# Tuning an antibody Fv against L-rhamnose mutarotase

The target, L-rhamnose mutarotase from Burkholderia orbicola: METIAFRMHLHPGKRDEYRRRHDAIWPELADALRAAGISDYWIFLDDDTHHLFAVLKRPADHRIAQLAETDVMRRWWAYMADLMATGPDGRPVEKALEPMFHLE

The starting Fv: VH: QVQLVQSGGEVKKPGASVKVSCKASGYNLGDLEASWVRQAPGQGLEWMGWIYNFWGAAKYAQKVQGRVSMTIDTHTSTANMELRSLRSDDTAVYYCAKDADDDDSVYFYDPLGVWGQGTTVTVSS VL: DVVMTQSPLSLPVTLGQPASISCRSSQSLLYSDGGTALSWFQQRPGQSPRRLIYKVSDRDSGVPDRFSGSGSGTDFTLKISRVEAEDVGVYYCMQAVQYPLTFGGGTKVEIK

Folding the sequences together gives this model.
């Protein structure tokens, strides 16, 4: 089981809508995330910079690559694309974060 | 600053395969995405594809679809591109590239900001 | 695929004079968020490409201010206000609005 983190970029003024859409997360998407092996998934906002910080856990045999090709994941990205920085296929722009410290 | 260092040049026969590696070094891990761009002798730049390791998504240019595989090894911060069933028109310099290294600013999608030195692949009979 | 058309293909210039390179796309390069996904690259002889400009007009770090980008929609321009000897090379525009990412055919800048 490994912990990974990355940041994304929320458009200014989109905080409340971003939260509202996640509060109403599609049950199909939540199930797909869990089925891919994702657990303990948190997204935090630094509203001063508009950075979103994601932290999640995944096992060595996770299926996140297969999740990315699912209809539900692509529909979610398309649904969220107006709120945040995205690439050509609607996927959020993501930058890896380096782990610096872990206390058990 | 992220730096991309590529494997050395190769000479191959038609029908063979080649694997070009691209190791990222520096403070940014560089393990989430990589693009590959090639340039035939005297020609322009041709985007071959990219891979985003976290989601495992890859997109390949139509011209190489079915013959190319792109991977990222996060433990070694290395991107690999394998091109199979080589033809003489695959002779080119192959570059890896990444999104620009950025420190604390909010930014939009900005691909191909950092480039490797290039790897020459020559396919000849 | 989005087709990127550059002109001229060859641009001989006199040192200290301006140079202008045109790039036209076959469709709008506007993203859904209002940004425009157009970049310019420089490739000096024997070197890897280097990005100069992204988002039409934003210069990368370390790029001299004699380089400027402009344009909108489908028509874009890279200008060099005063060409220096080190500016010799091939310049490419590129779109990132959709996959595959595509480049213009290149403009070779040389000193006459």

The site spans strand residues such as I4, F6, H9, R58 and P88, helix residues such as I64 and A81, and loop residues including H11, D89 and V93 to A96. Binder residues always carry VH or VL, target residues have no prefix, and numbering runs sequentially along each chain. Every structure and binding effect described here is computed, not measured.

Each design is compared with the best so far, called the working design, which changes only when substitutions are kept.

## The light-chain loops and CDR-H3

VL G35 and VL A37, in CDR-L1, make no steady contact with the target. What does VL G35E/A37G do? Predicted binding is weaker, and the model cannot place the Fv with confidence. Contacts do not explain this, though removing one glycine and adding another may reshape the loop.

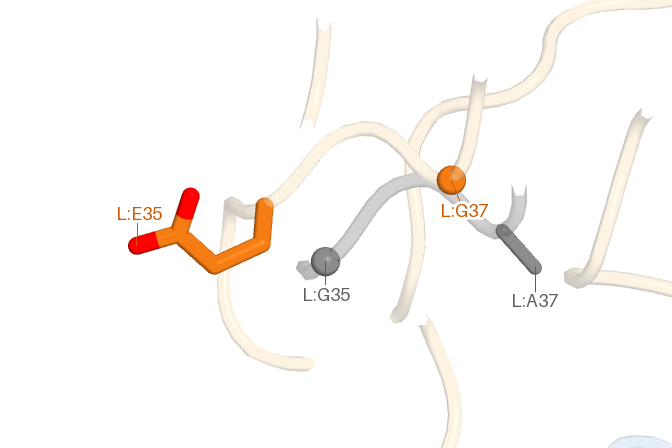
VL G35E/A37G, with no target residue near enough to draw; close-ups show old side chains in gray, new ones in orange and target residues in blue. Here and below, any dashes link polar atoms that lie close in one sampled model; the text goes by what most predictions agree on, which may be fewer bonds.

VL V97, in CDR-L3, only grazes P88. How does VL V97F fare? It brings a large predicted loss, with no reliable pose. A rigid ring may be too bulky for this part of the loop.

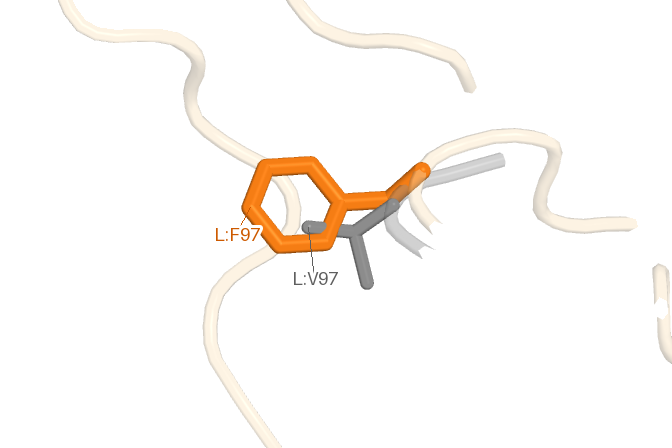
VL V97F, with no target residue near enough to draw.

VH S105, in CDR-H3, brushes H9 and H51. What follows from VH S105W? Predicted binding is about the same. The tryptophan finds no lasting contact, so its extra surface apparently goes unused, and VH W55 loses its packing on R91.

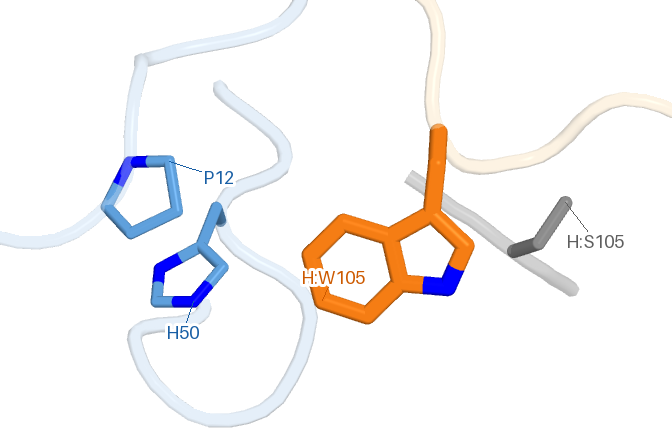
VH S105W near P12 and H50, with the old binder laid onto the new pose.

## CDR-H2 and the contacts around P88

VH G56, in CDR-H2, lies just against A65, while VH Y109, in CDR-H3, packs on G87, P88 and V93. What happens with VH G56S/Y109V? The pair is strongly disfavored by the calculation and yields no trustworthy complex. Valine probably cannot cover the patch that the ring does, but losing the glycine could also matter.

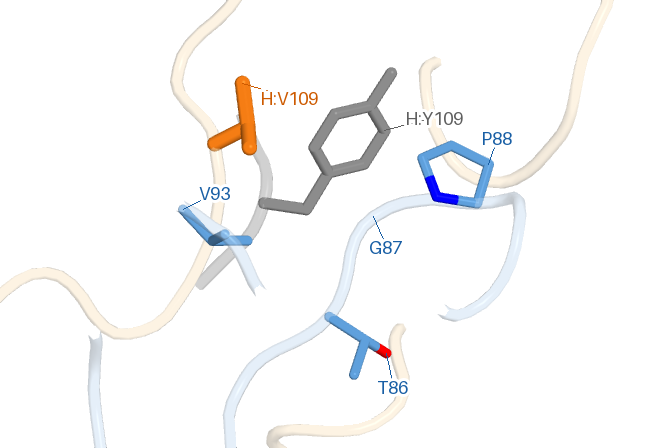
VH Y109V with T86, G87, P88 and V93.

VH Y27, in CDR-H1, has a glancing contact with E98. What if it changes along with the glycine beside A65, in VH Y27F/G56M? This design is less likely to bind, by the model, and its pose is uncertain. Both replacements of VH G56 occur in losing pairs, which hints at a need for little bulk or a flexible backbone, although neither is tested alone.

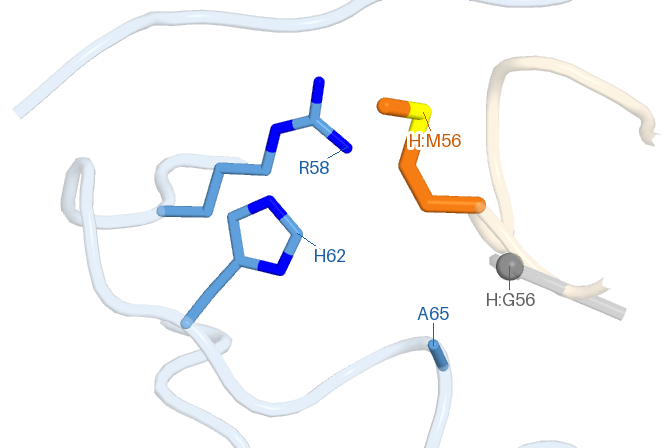
VH G56M with R58, H62 and A65.

VL L101, in CDR-L3, sits at the edge of P88. What is the effect of VL L101Y? Predicted binding weakens, and no dependable pose emerges. Aromatic rings often stack well on proline, but this position may lack room for one.

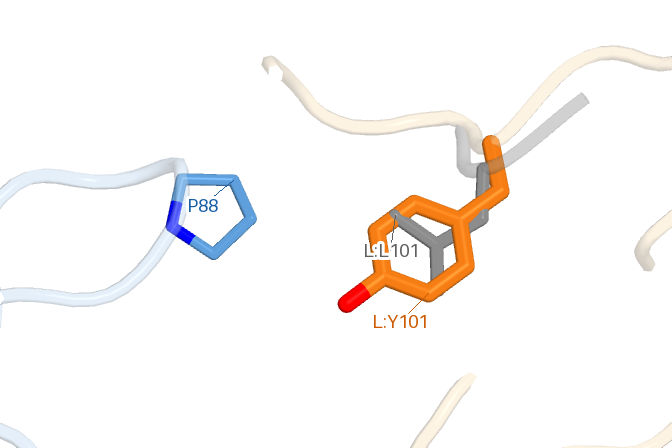
VL L101Y beside P88.

VH F54, in CDR-H2, packs on the hydrophobic I4, F6 and I64. How does VH F54L compare? It is a predicted gain and is kept. The leucine holds I4 and F6, trades I64 for A96, and forms a backbone hydrogen bond to R58. VH W55 gains F6 but leaves A68 and W77, VH Y52 loses its hydrogen bond to E94, and VL V97 bonds to D89, backbone to backbone. A smaller hydrophobic side chain seems to let the loop settle differently against the strands.

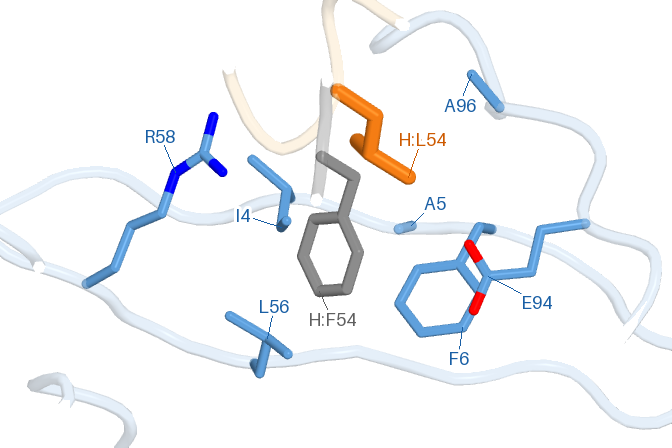
VH F54L with I4, F6, R58, E94 and A96.

## The rim near H9, H11 and E98

VH L29, in CDR-H1, skims E98, as VL L101 does P88. Where does VH L29T with VL L101I lead? The calculation disfavors it. Neither new residue holds a steady contact. VL Y99 gains packing on D89, but VL V97 loses its backbone bond there and VH W55 leaves F6. Both new side chains branch close to the backbone, and either might disturb its loop.

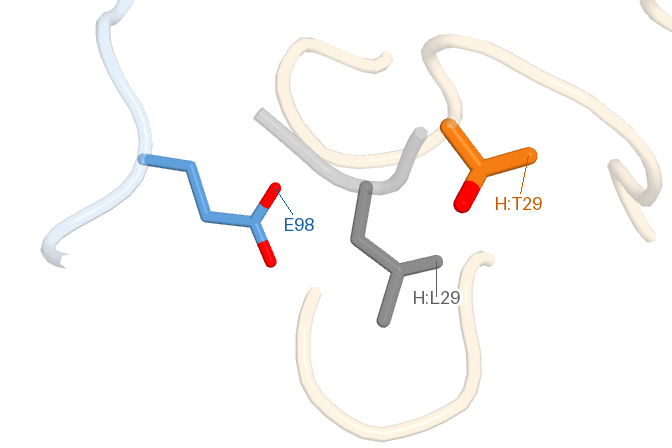
VH L29T beside E98.

VH Y107, in CDR-H3, lightly touches T49 and A85, and VL V97 has its backbone bond to D89. What comes of VH Y107D with VL V97L? Predicted binding is stronger, and both substitutions join the working design. The aspartate packs on H9, and the leucine retains the backbone bond. VL Y31 gains T86, VL L101 packs on P88, and VL D33 hydrogen-bonds to H11. A short polar residue may suit the histidine better than a little-used ring, though the credit belongs to the pair.

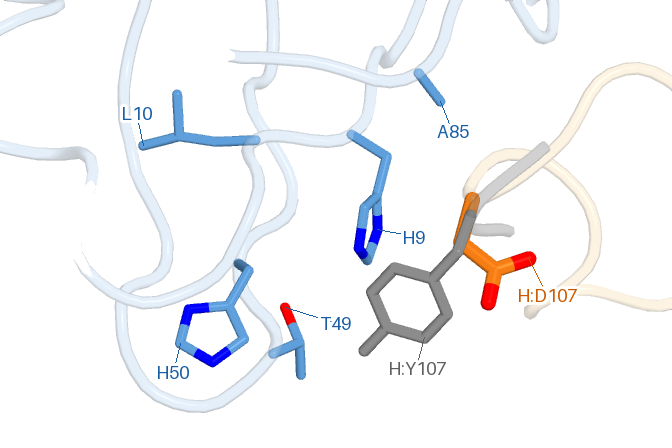
VH Y107D with H9, T49, H50 and A85.

VH G30, in CDR-H1, has no steady partner, while VH V106, in CDR-H3, packs on H9. What does VH G30R/V106S change? Predicted binding hardly moves. The arginine only brushes A96 and E98, and the serine swaps packing for a backbone hydrogen bond to H9. VH Y52 regains its bond to E94, while VH L54 loses A96 and VL Y31 loses T86, so the changes may cancel.

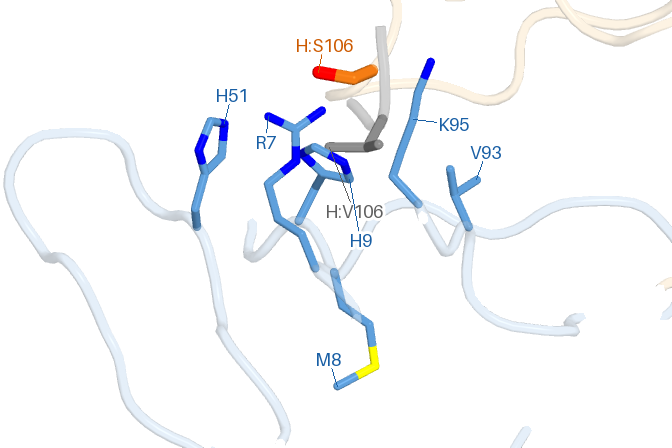
VH V106S with R7, H9, V93 and K95.

VH N28, in CDR-H1, hydrogen-bonds to K95, and VL S32, in CDR-L1, to the backbone of A81. How does VH N28F with VL S32A fare? It is favored by the calculation and carried forward. The phenylalanine lies on A96, L97 and E98, the alanine packs on A81, and VH D31 gains A96. Packing is lost between VH L54 and I4, VH W55 and L56, and VL Y31 and T86. Hydrogen bonds at a rim compete with water, so nonpolar contact may be worth more at one or both positions.

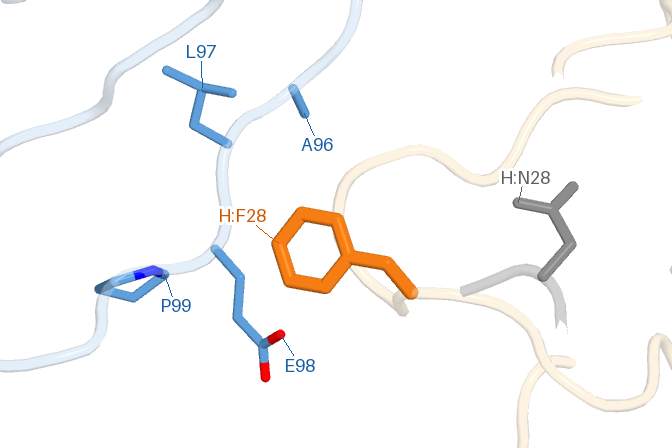
VH N28F along A96, L97, E98 and P99, with the old binder laid onto the new pose.

VH Y52, in CDR-H2, now bonds to the backbone of E94. VL D33, in CDR-L1, bonds to H11 and packs on H11 and D82. What about VH Y52L with VL D33E? Predicted binding is far weaker, and the model settles on no clear arrangement. Glutamate keeps the charge but may overshoot H11 or crowd the acidic D82. Leucine may also fit poorly, and the two effects cannot be separated.

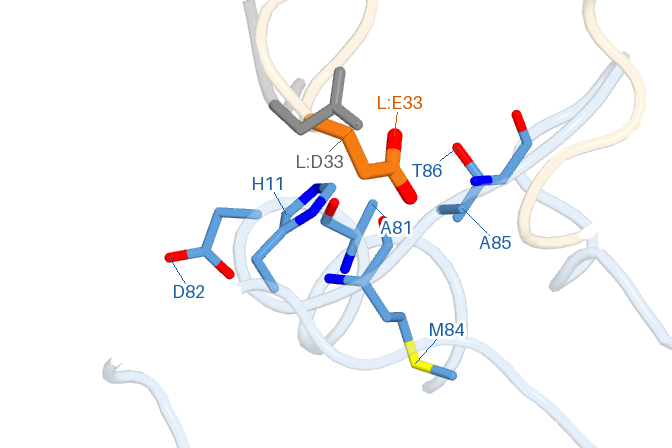
VL D33E with H11, A81 and D82, the variant laid onto the earlier design's pose.

## Around E94 and D89

VH W55, in CDR-H2, packs on I4, F6, I64 and E94 and hydrogen-bonds to E94. VH D101, in CDR-H3, just reaches K95. What results from VH W55H/D101P? This design is more likely to bind, by the model, and becomes the working design. The histidine bonds to both R58 and E94 and still packs on I64, while the proline makes no steady contact. VH L54 recovers I4, and VH Y52 packs on E94 but loses the bond to its backbone. Histidine can both donate and accept hydrogen bonds, which may suit these charged neighbors, and proline may stiffen CDR-H3.

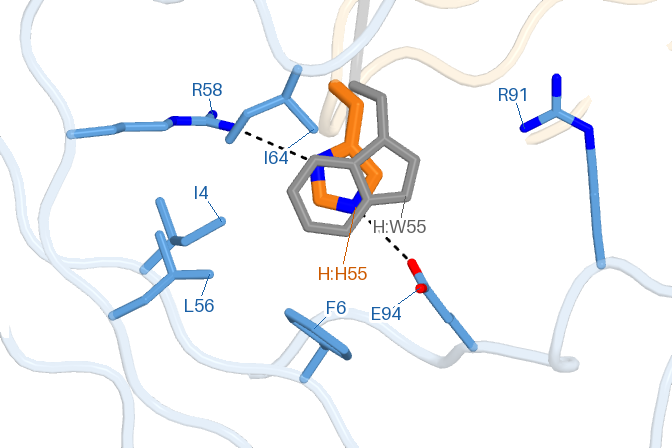
VH W55H with I4, F6, R58, I64 and E94.

VH H55 links R58 and E94, and VL Y31, in CDR-L1, packs on G87. What happens under VH H55W with VL Y31T? There is no clear predicted gain or loss. The tryptophan packs on I4, F6, L56, I64 and E94 and bonds to E94, the threonine loses touch with the target, and VH A57 gains A65. Either ring appears acceptable at VH 55, so the preceding gain cannot simply be assigned to histidine.

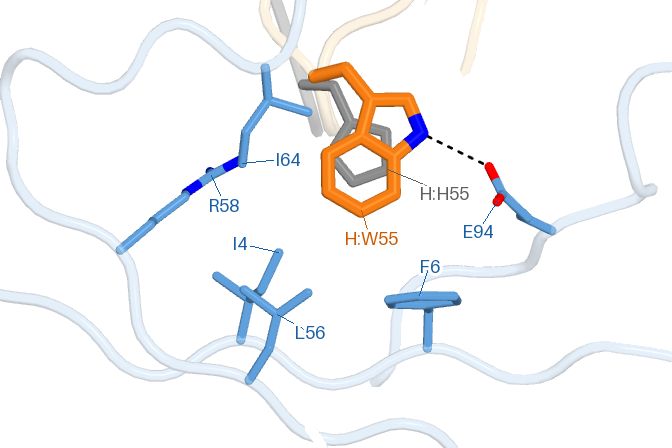
VH H55W with I4, F6, L56, R58, I64 and E94.

VH D31, in CDR-H1, rests on A96. VL Y99, in CDR-L3, packs on P88 and D89 and makes a backbone hydrogen bond to D89. How does VH D31L with VL Y99I do? The predicted loss is large, and the pose becomes unreliable. Isoleucine may be a poor substitute for a flat ring against P88, although the loss of the aspartate could contribute.

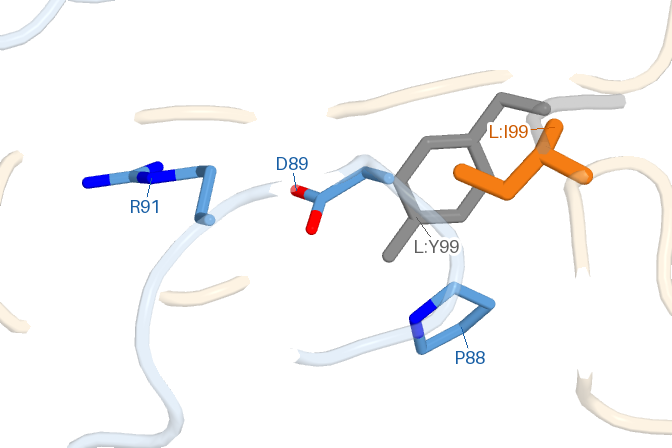
VL Y99I with P88, D89 and R91.

VH Y52 packs on and bonds to E94, while VH V106 now packs on R7, H9, V93 and K95. What is the effect of VH Y52M/V106P? Predicted binding is essentially unchanged. The methionine merely grazes R91 and E94, and the proline keeps only H9. VH L54 gains E94 but loses I4, and VH H55 gains F6, which may compensate. The tyrosine thus looks dispensable, so the earlier loss with VH Y52L and VL D33E may stem from the glutamate or from leucine's particular shape.

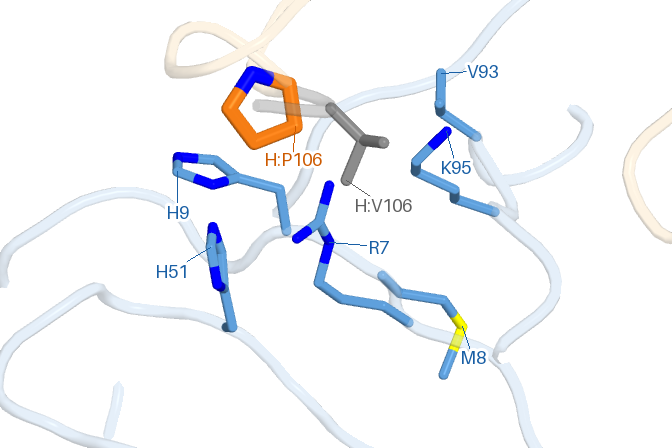
VH V106P with R7, H9, V93 and K95.

VL L97 bonds to D89 through its backbone, and VL Q98 sits loosely by P88 and D89. What does VL L97V/Q98K bring? The calculation rates it about level with the working design. The valine keeps the bond, as suits a main-chain contact, and the lysine stays peripheral, forming no salt bridge with D89. VH D102 gains a salt bridge with R7 and VH D104 packs on H51, without evident benefit.

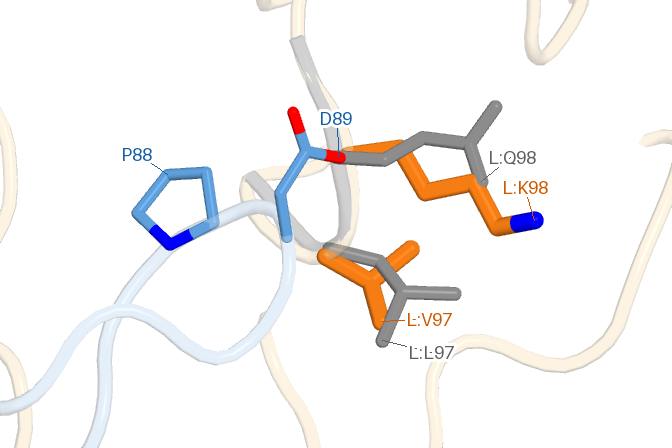
VL L97V/Q98K with P88 and D89.

## The interface as a whole

The best design carries VH N28F/F54L/W55H/D101P/Y107D and VL S32A/V97L. Its predicted binding is far stronger than that of the start, and its modelled interface is confident.

Its sequence: VH: QVQLVQSGGEVKKPGASVKVSCKASGYFLGDLEASWVRQAPGQGLEWMGWIYNLHGAAKYAQKVQGRVSMTIDTHTSTANMELRSLRSDDTAVYYCAKDAPDDDSVDFYDPLGVWGQGTTVTVSS VL: DVVMTQSPLSLPVTLGQPASISCRSSQSLLYADGGTALSWFQQRPGQSPRRLIYKVSDRDSGVPDRFSGSGSGTDFTLKISRVEAEDVGVYYCMQALQYPLTFGGGTKVEIK

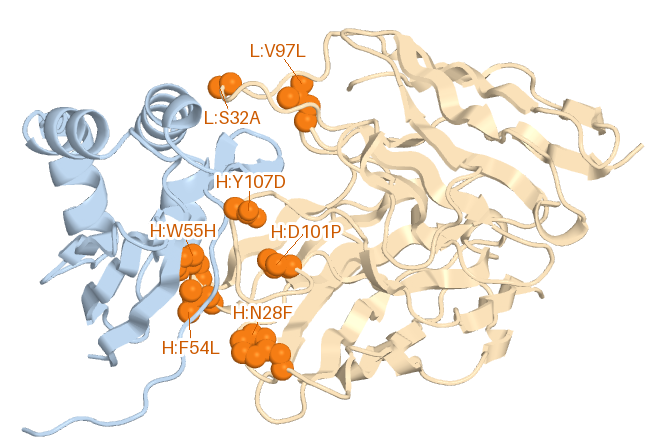
The final complex, with the target in pale blue, the binder in pale orange and the side chains that differ from the start as orange spheres.

The predictions favor an interface carried by CDR-H2 against I4, F6, R58, I64 and E94, and by CDR-H3 and CDR-L3 around P88. Leucine at VH 54, preferred to phenylalanine, is the only gain traced to one substitution. VH 55 takes histidine or tryptophan, each bonding to E94. Near P88, the calculation favors retaining tyrosine at VH 109 and VL 99, leucine at VL 101, and valine or leucine at VL 97, whose backbone meets D89.

At the rim, the favored designs place aspartates at VH 107 and VL 33 beside H9 and H11, and nonpolar residues at VH 28 and VL 32. They also have proline at VH 101, though the evidence for all of these comes from paired substitutions. VH 105 and VH 106 appear tolerant. The predictions argue most directly against aromatic rings at VL 97 and VL 101, and more tentatively against replacing the glycines at VH 56 and VL 35, lengthening VL D33, or exchanging the tyrosines on P88 for branched aliphatic side chains.